The target is a bacterial DUF695 domain-containing protein. The site spans a set of strands, nearby helices and a few loop residues.

Target sequence: MFSLFKKKKYLPLSDYPESWSIITEKITHTVIRINLGYKDAIAHPDYPVKMGIAIPVEEHDEIIMGIKSEIEDILNDILLKKNDGALVAIISGLEGQKFIEFLSYTKRGGINFAKIHQDLKDKFKDYEIQMYADNDVKWEAYRSFAHL

Starting antibody Fv: VH: EVKLHQSGAELVNPGASVKISCKAPGYSLMFALMEWVKQRPGHGLEWIGEININTGATNYNEKFKDKATFTADTSSNTAYMQLSSLTSDDSAVYYCAKISVAYWGQGTTVTVSS VL: DIELTQSPSSMYASLGERVTITCKASQDVYGFLNWFQQKPGKSPKTLIYHLAILGDGVPSRFSGSGSGQDYSLIISSLEFEDMGIYYCLQRYEHPWTFGGGTKLELK

Co-folded model of the target and the binder:
Amino acid sequence: MFSLFKKKKYLPLSDYPESWSIITEKITHTVIRINLGYKDAIAHPDYPVKMGIAIPVEEHDEIIMGIKSEIEDILNDILLKKNDGALVAIISGLEGQKFIEFLSYTKRGGINFAKIHQDLKDKFKDYEIQMYADNDVKWEAYRSFAHL
Amino acid sequence: EVKLHQSGAELVNPGASVKISCKAPGYSLMFALMEWVKQRPGHGLEWIGEININTGATNYNEKFKDKATFTADTSSNTAYMQLSSLTSDDSAVYYCAKISVAYWGQGTTVTVSS
Amino acid sequence: DIELTQSPSSMYASLGERVTITCKASQDVYGFLNWFQQKPGKSPKTLIYHLAILGDGVPSRFSGSGSGQDYSLIISSLEFEDMGIYYCLQRYEHPWTFGGGTKLELK
């Protein structure tokens, strides 16, 4: 198509629609709850950092479902409401070492990752809280989970 | 307590190939990237490259592009690195790692006989 | 490739001393810098990742700081178990690159 190409316009993350979908990955034995409303936010220049929070669990039960909901609320409060980033996916590992993983994209600067990590460890003392932040300018992790 | 388990030491002839395995416990899709690192005695650490165990996608350090080949078996959460056309400069300890989450394999010593 | 220059290459320090190890990058790495400790015959152990996140089980006497091209690992009060070689690693831009290491020995 040789029509005029327009620059992609990126919105504040709070302005993208919410469109949560569930994807089952048979080979990896995972269930992925993903917000496909961010498909047009892929490679958002203001949010080049993937932030992951992973929690090994013994089983997926009602206690774990409650913790999952609490972390969703915390991430919404510390990222989306402050325009500092957004949670985009939650991954549940069902076999071998079971886990819950929260994938967010954040700004490069002004995020105190060490404080976020410590606050989660203090709130969820009975669980190992693994956290990482890596440059992912092209949103490759989101694209991989979204199959885009 | 080794989170990433590597295959054992290798003693090989010049010109041969060797294949090193690294098994992860399969924590998550975010941990799917497996990094490969070379350490020679008395030398520093060098990043060889990475493979996404789930997709097979690779990214090589240009220095090692013709030396190393990465493969993976997603179902067993195992990454492999093949080193080809071995010379004495390839004698080293090789690590797999998930550097983003601080996991390192125990290392695999490769010794190329002179 | 981004070059990382560690200083000093080696040092002696006394128990209880504050130790500072520096890592200078050839360009801005925006805090995408990790610190590792390695003891003879052992795998590297991550101390600090992404500027200042402490690894699990790493004592609070370790801290990381810096910005732009200049980064530091700080041991607030040296312990016997802290001897070894310390490396920095940048994870801003491929290829990932390591510093040359700093050997820390007890005086």

Binder residues are marked HC (heavy chain) or LC (light chain) and numbered sequentially along each chain; unmarked residues belong to the target. All structures and changes in binding are computed, not measured.

## Candidate 1

Is HC N54R predicted to improve or weaken binding relative to the starting design? To improve it greatly.

In CDR-H2, asparagine rests against T28. Arginine forms a salt bridge with E25, hydrogen-bonds to the side chain and backbone of S144, and packs against F145. Its length and positive charge probably suit this patch. The substitution is carried forward.

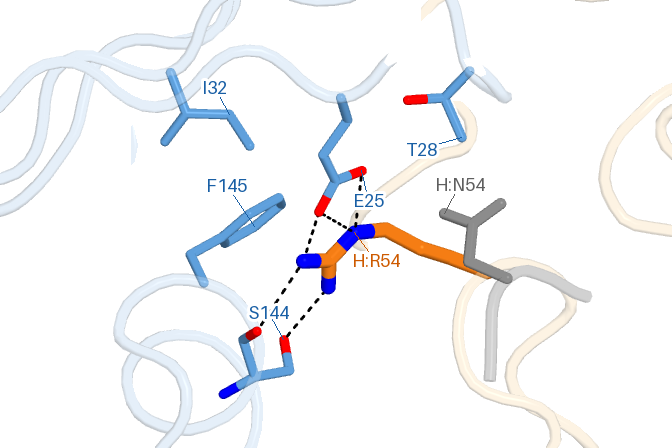
HC N54R near E25, T28, S144 and F145, with the old side chain gray, the new one orange and target residues blue. Each close-up shows one of several predicted models, with close polar atoms joined by dashes; the text follows the consensus of the predictions, so the two can differ.

## Candidate 2

Is predicted binding stronger or weaker with HC Y27S + HC F31H than in the best design so far? Weaker.

Both substitutions lie in CDR-H1. Serine trades tyrosine's contact with Q97 for a hydrogen bond to the E95 backbone. Phenylalanine nestles among I91, L103, Y132 and F145, whereas histidine makes no lasting contact. Vacating that hydrophobic pocket is a plausible cost, though neither change is isolated.

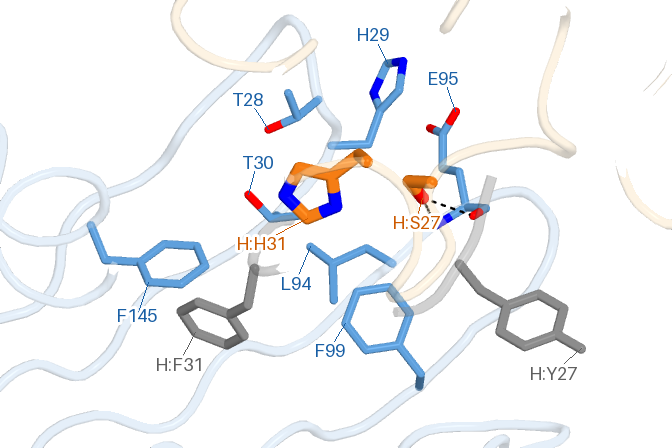
HC Y27S + HC F31H near E95, F99 and F145, with the old binder overlaid on the new pose.

## Candidate 3

Where does HC M30G + LC R91Y land in predicted binding, relative to the best design so far? On par.

In CDR-H1, glycine gives up methionine's packing against T28 and F145 but hydrogen-bonds to E101 through its backbone. In CDR-L3, tyrosine replaces a salt bridge to D134 with a hydrogen bond to the A133 backbone. Gains and losses may cancel, and the pair is not kept.

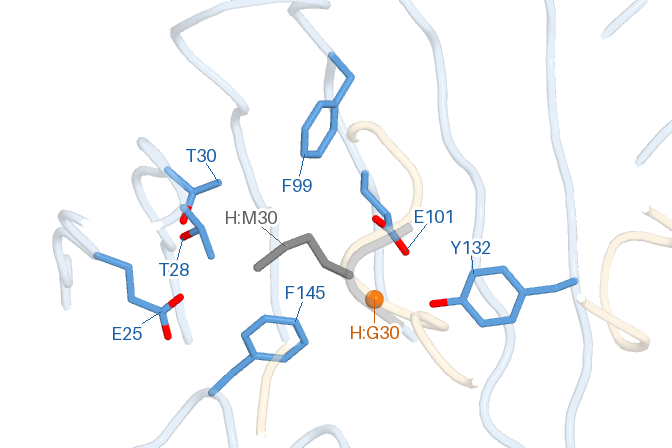
HC M30G near T28, E101 and F145.

## Candidate 4

Is HC R54L + LC Y49T a predicted improvement or regression? A regression.

Leucine cannot make arginine's salt bridge or side-chain hydrogen bonds, and only grazes E25 and T28. In the LC framework, threonine loses tyrosine's hydrogen bond to the M131 backbone. Given candidate 1, removing arginine probably contributes.

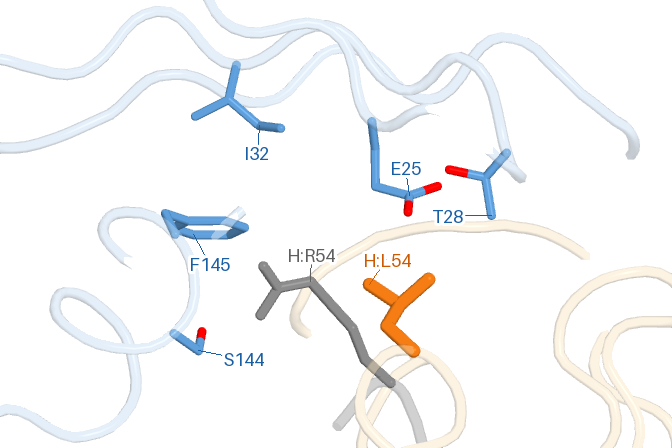
HC R54L near E25, T28, S144 and F145.

## Candidate 5

Should LC F32V + LC Y92R bind more strongly or more weakly, by prediction? Much more weakly.

In CDR-L1, phenylalanine covers V49, R108, D134 and N135, a surface the smaller valine scarcely reaches. In CDR-L3, arginine loses tyrosine's packing against R108 and its backbone hydrogen bond to N135. Both lost packing and repulsion from R108 could be responsible.

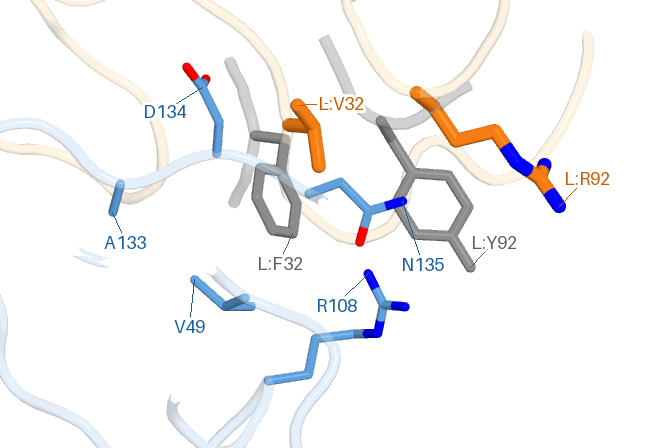
LC F32V + LC Y92R near V49, R108, D134 and N135.

## Candidate 6

Where do the predictions place HC G26V + HC R54D against the best design so far? Far below it.

Position 26 in CDR-H1 makes only glancing contact as either glycine or valine. Aspartate loses arginine's interactions with E25, S144 and F145, and brings negative charge to an acidic neighborhood. That reversal is the likelier cause.

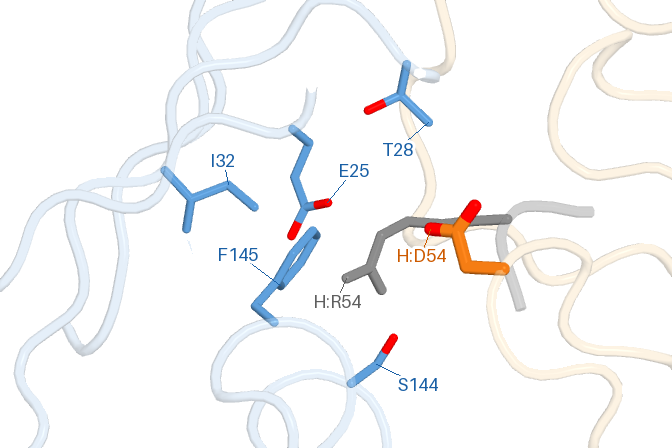
HC R54D near E25, T28, S144 and F145.

## Candidate 7

Does HC F31N + HC I53L improve or worsen modelled binding? It worsens it.

Asparagine hydrogen-bonds to K50 and still touches Y132, but loses phenylalanine's packing against I91, E101, L103 and F145. Neither isoleucine nor leucine at HC 53, in CDR-H2, holds a steady target contact, so suspicion falls on the underfilled pocket.

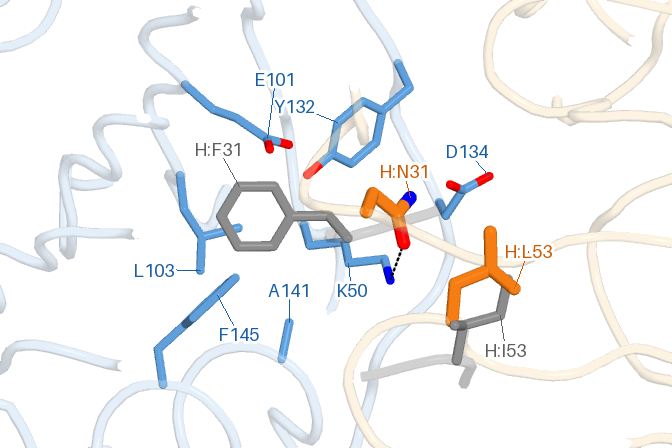
HC F31N + HC I53L near K50, L103, Y132 and F145.

## Candidate 8

Is HC V101Q expected to make binding stronger or weaker? Weaker.

Valine in CDR-H3 sits against the ring of Y132. Glutamine loses that contact and merely brushes Q130, suggesting that a compact nonpolar side chain fits better here.

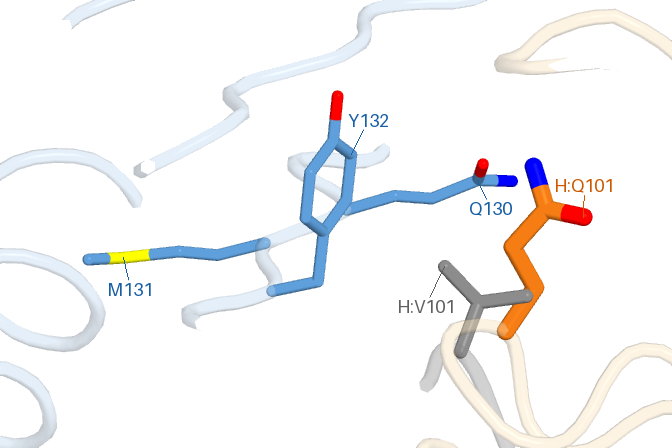
HC V101Q near Q130, M131 and Y132.

## Candidate 9

Where does predicted binding for LC R91Y + LC Y92D fall relative to the best design so far? Above it.

LC 91 loses its salt bridge to D134, and the new tyrosine makes only light contact. At LC 92, aspartate turns packing against R108 into a salt bridge, keeps the backbone hydrogen bond to N135 and adds a side-chain one. This charge pairing plausibly helps, though it is not tested alone. Both substitutions join HC N54R in the best design so far.

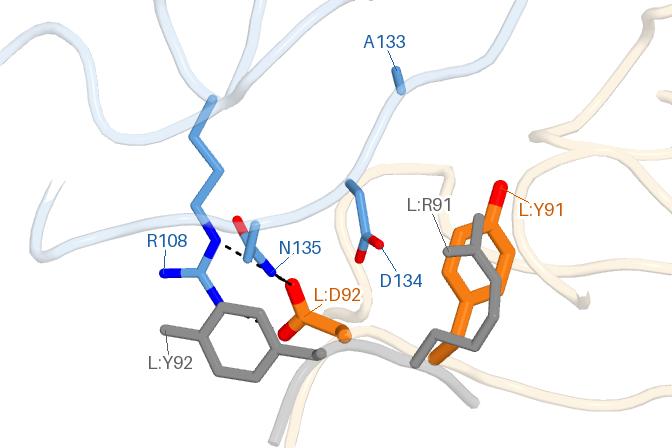
LC R91Y + LC Y92D near R108, A133, D134 and N135.

## Candidate 10

Is LC Y49N + LC D92R computed to be an improvement or a regression? A large regression.

Asparagine drops the hydrogen bond to M131. Arginine keeps the backbone bond to N135 but loses aspartate's side-chain bond and its salt bridge to R108. As in candidate 5, like charges may repel.

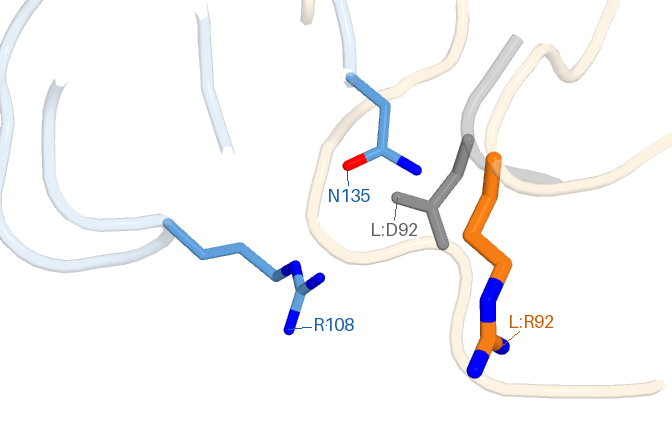
LC D92R near R108 and N135.

## Candidate 11

Stronger or weaker: which describes predicted binding with HC F31D? Weaker.

Aspartate retains a backbone hydrogen bond to K50 and contact with A141 and F145, but no longer packs against K50, I91, L103 or Y132. This single substitution supports the inference from candidates 2 and 7 that the pocket prefers a large hydrophobic side chain.

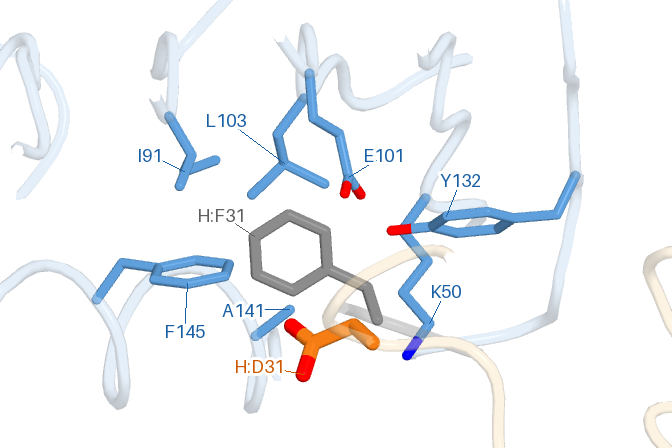
HC F31D near K50, I91, L103, Y132, A141 and F145.

## Candidate 12

Where does HC S28Y stand in modelled binding against the best design so far? About level.

Serine in CDR-H1 touches F99, and tyrosine extends that contact to A54, I55 and P56. The contacts do not explain why the extra packing brings no gain. The substitution is not kept.

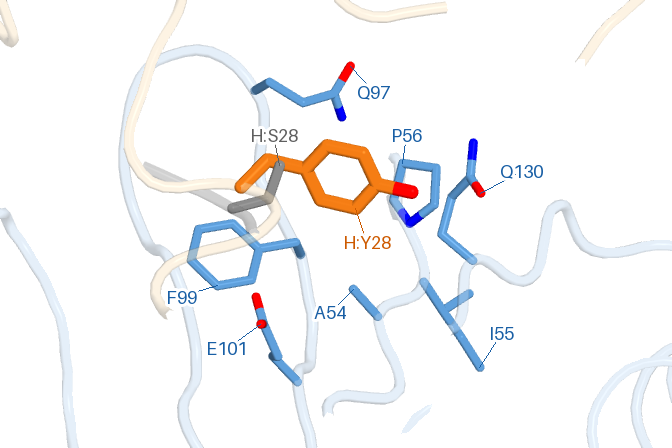
HC S28Y near A54, I55, P56 and F99.

## Candidate 13

Is LC Y49V a predicted improvement or regression? Neither; it performs on par.

Valine loses the hydrogen bond to the M131 backbone and makes no steady contact in its place. That bond appears dispensable, which points toward the accompanying substitutions in candidates 4 and 10. The best design so far retains tyrosine.

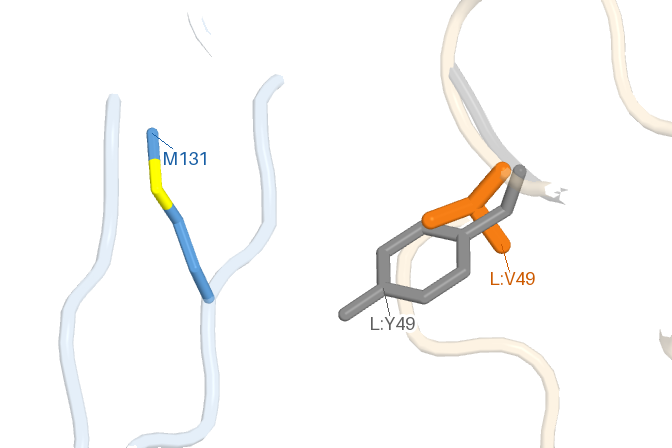
LC Y49V near M131.

## Candidate 14

Is binding predicted to be stronger or weaker with HC Y103V + LC Y49Q? Weaker.

Glutamine preserves the hydrogen bond to M131, while valine in CDR-H3 loses tyrosine's hydrogen bond to Q130. That loss is a reasonable suspect, although CDR-H1 contacts also shift.

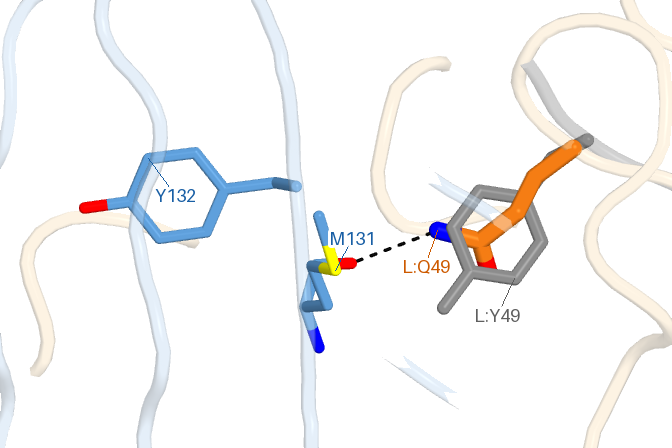
LC Y49Q near M131 and Y132.

## The resulting design

Candidate 9 is the overall best, carrying HC N54R + LC R91Y + LC Y92D. Its predicted binding is far better than the starting design's, and its interface is modelled with confidence.

Final sequence: VH: EVKLHQSGAELVNPGASVKISCKAPGYSLMFALMEWVKQRPGHGLEWIGEINIRTGATNYNEKFKDKATFTADTSSNTAYMQLSSLTSDDSAVYYCAKISVAYWGQGTTVTVSS VL: DIELTQSPSSMYASLGERVTITCKASQDVYGFLNWFQQKPGKSPKTLIYHLAILGDGVPSRFSGSGSGQDYSLIISSLEFEDMGIYYCLQYDEHPWTFGGGTKLELK

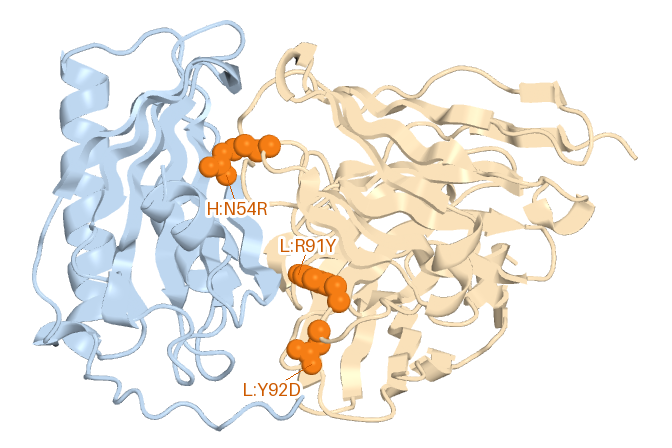
The whole final complex, with the target pale blue, the binder pale orange and side chains that differ from the start as orange spheres.

## What this target wants

The predictions favor a long, positive side chain at HC 54 to reach E25 and S144, phenylalanine at HC 31 among I91, L103, Y132 and F145, and a compact nonpolar residue at HC 101 against Y132. Evidence from paired substitutions also supports aspartate at LC 92 beside R108 and N135, an aromatic ring at LC 32, and tyrosine at HC 103 for Q130. HC 28 tolerates tyrosine and LC 49 tolerates valine, without predicted gain.

The predictions argue against polar or charged replacements at HC 31, glutamine at HC 101 and, less conclusively, negative charge facing E25 or positive charge facing R108.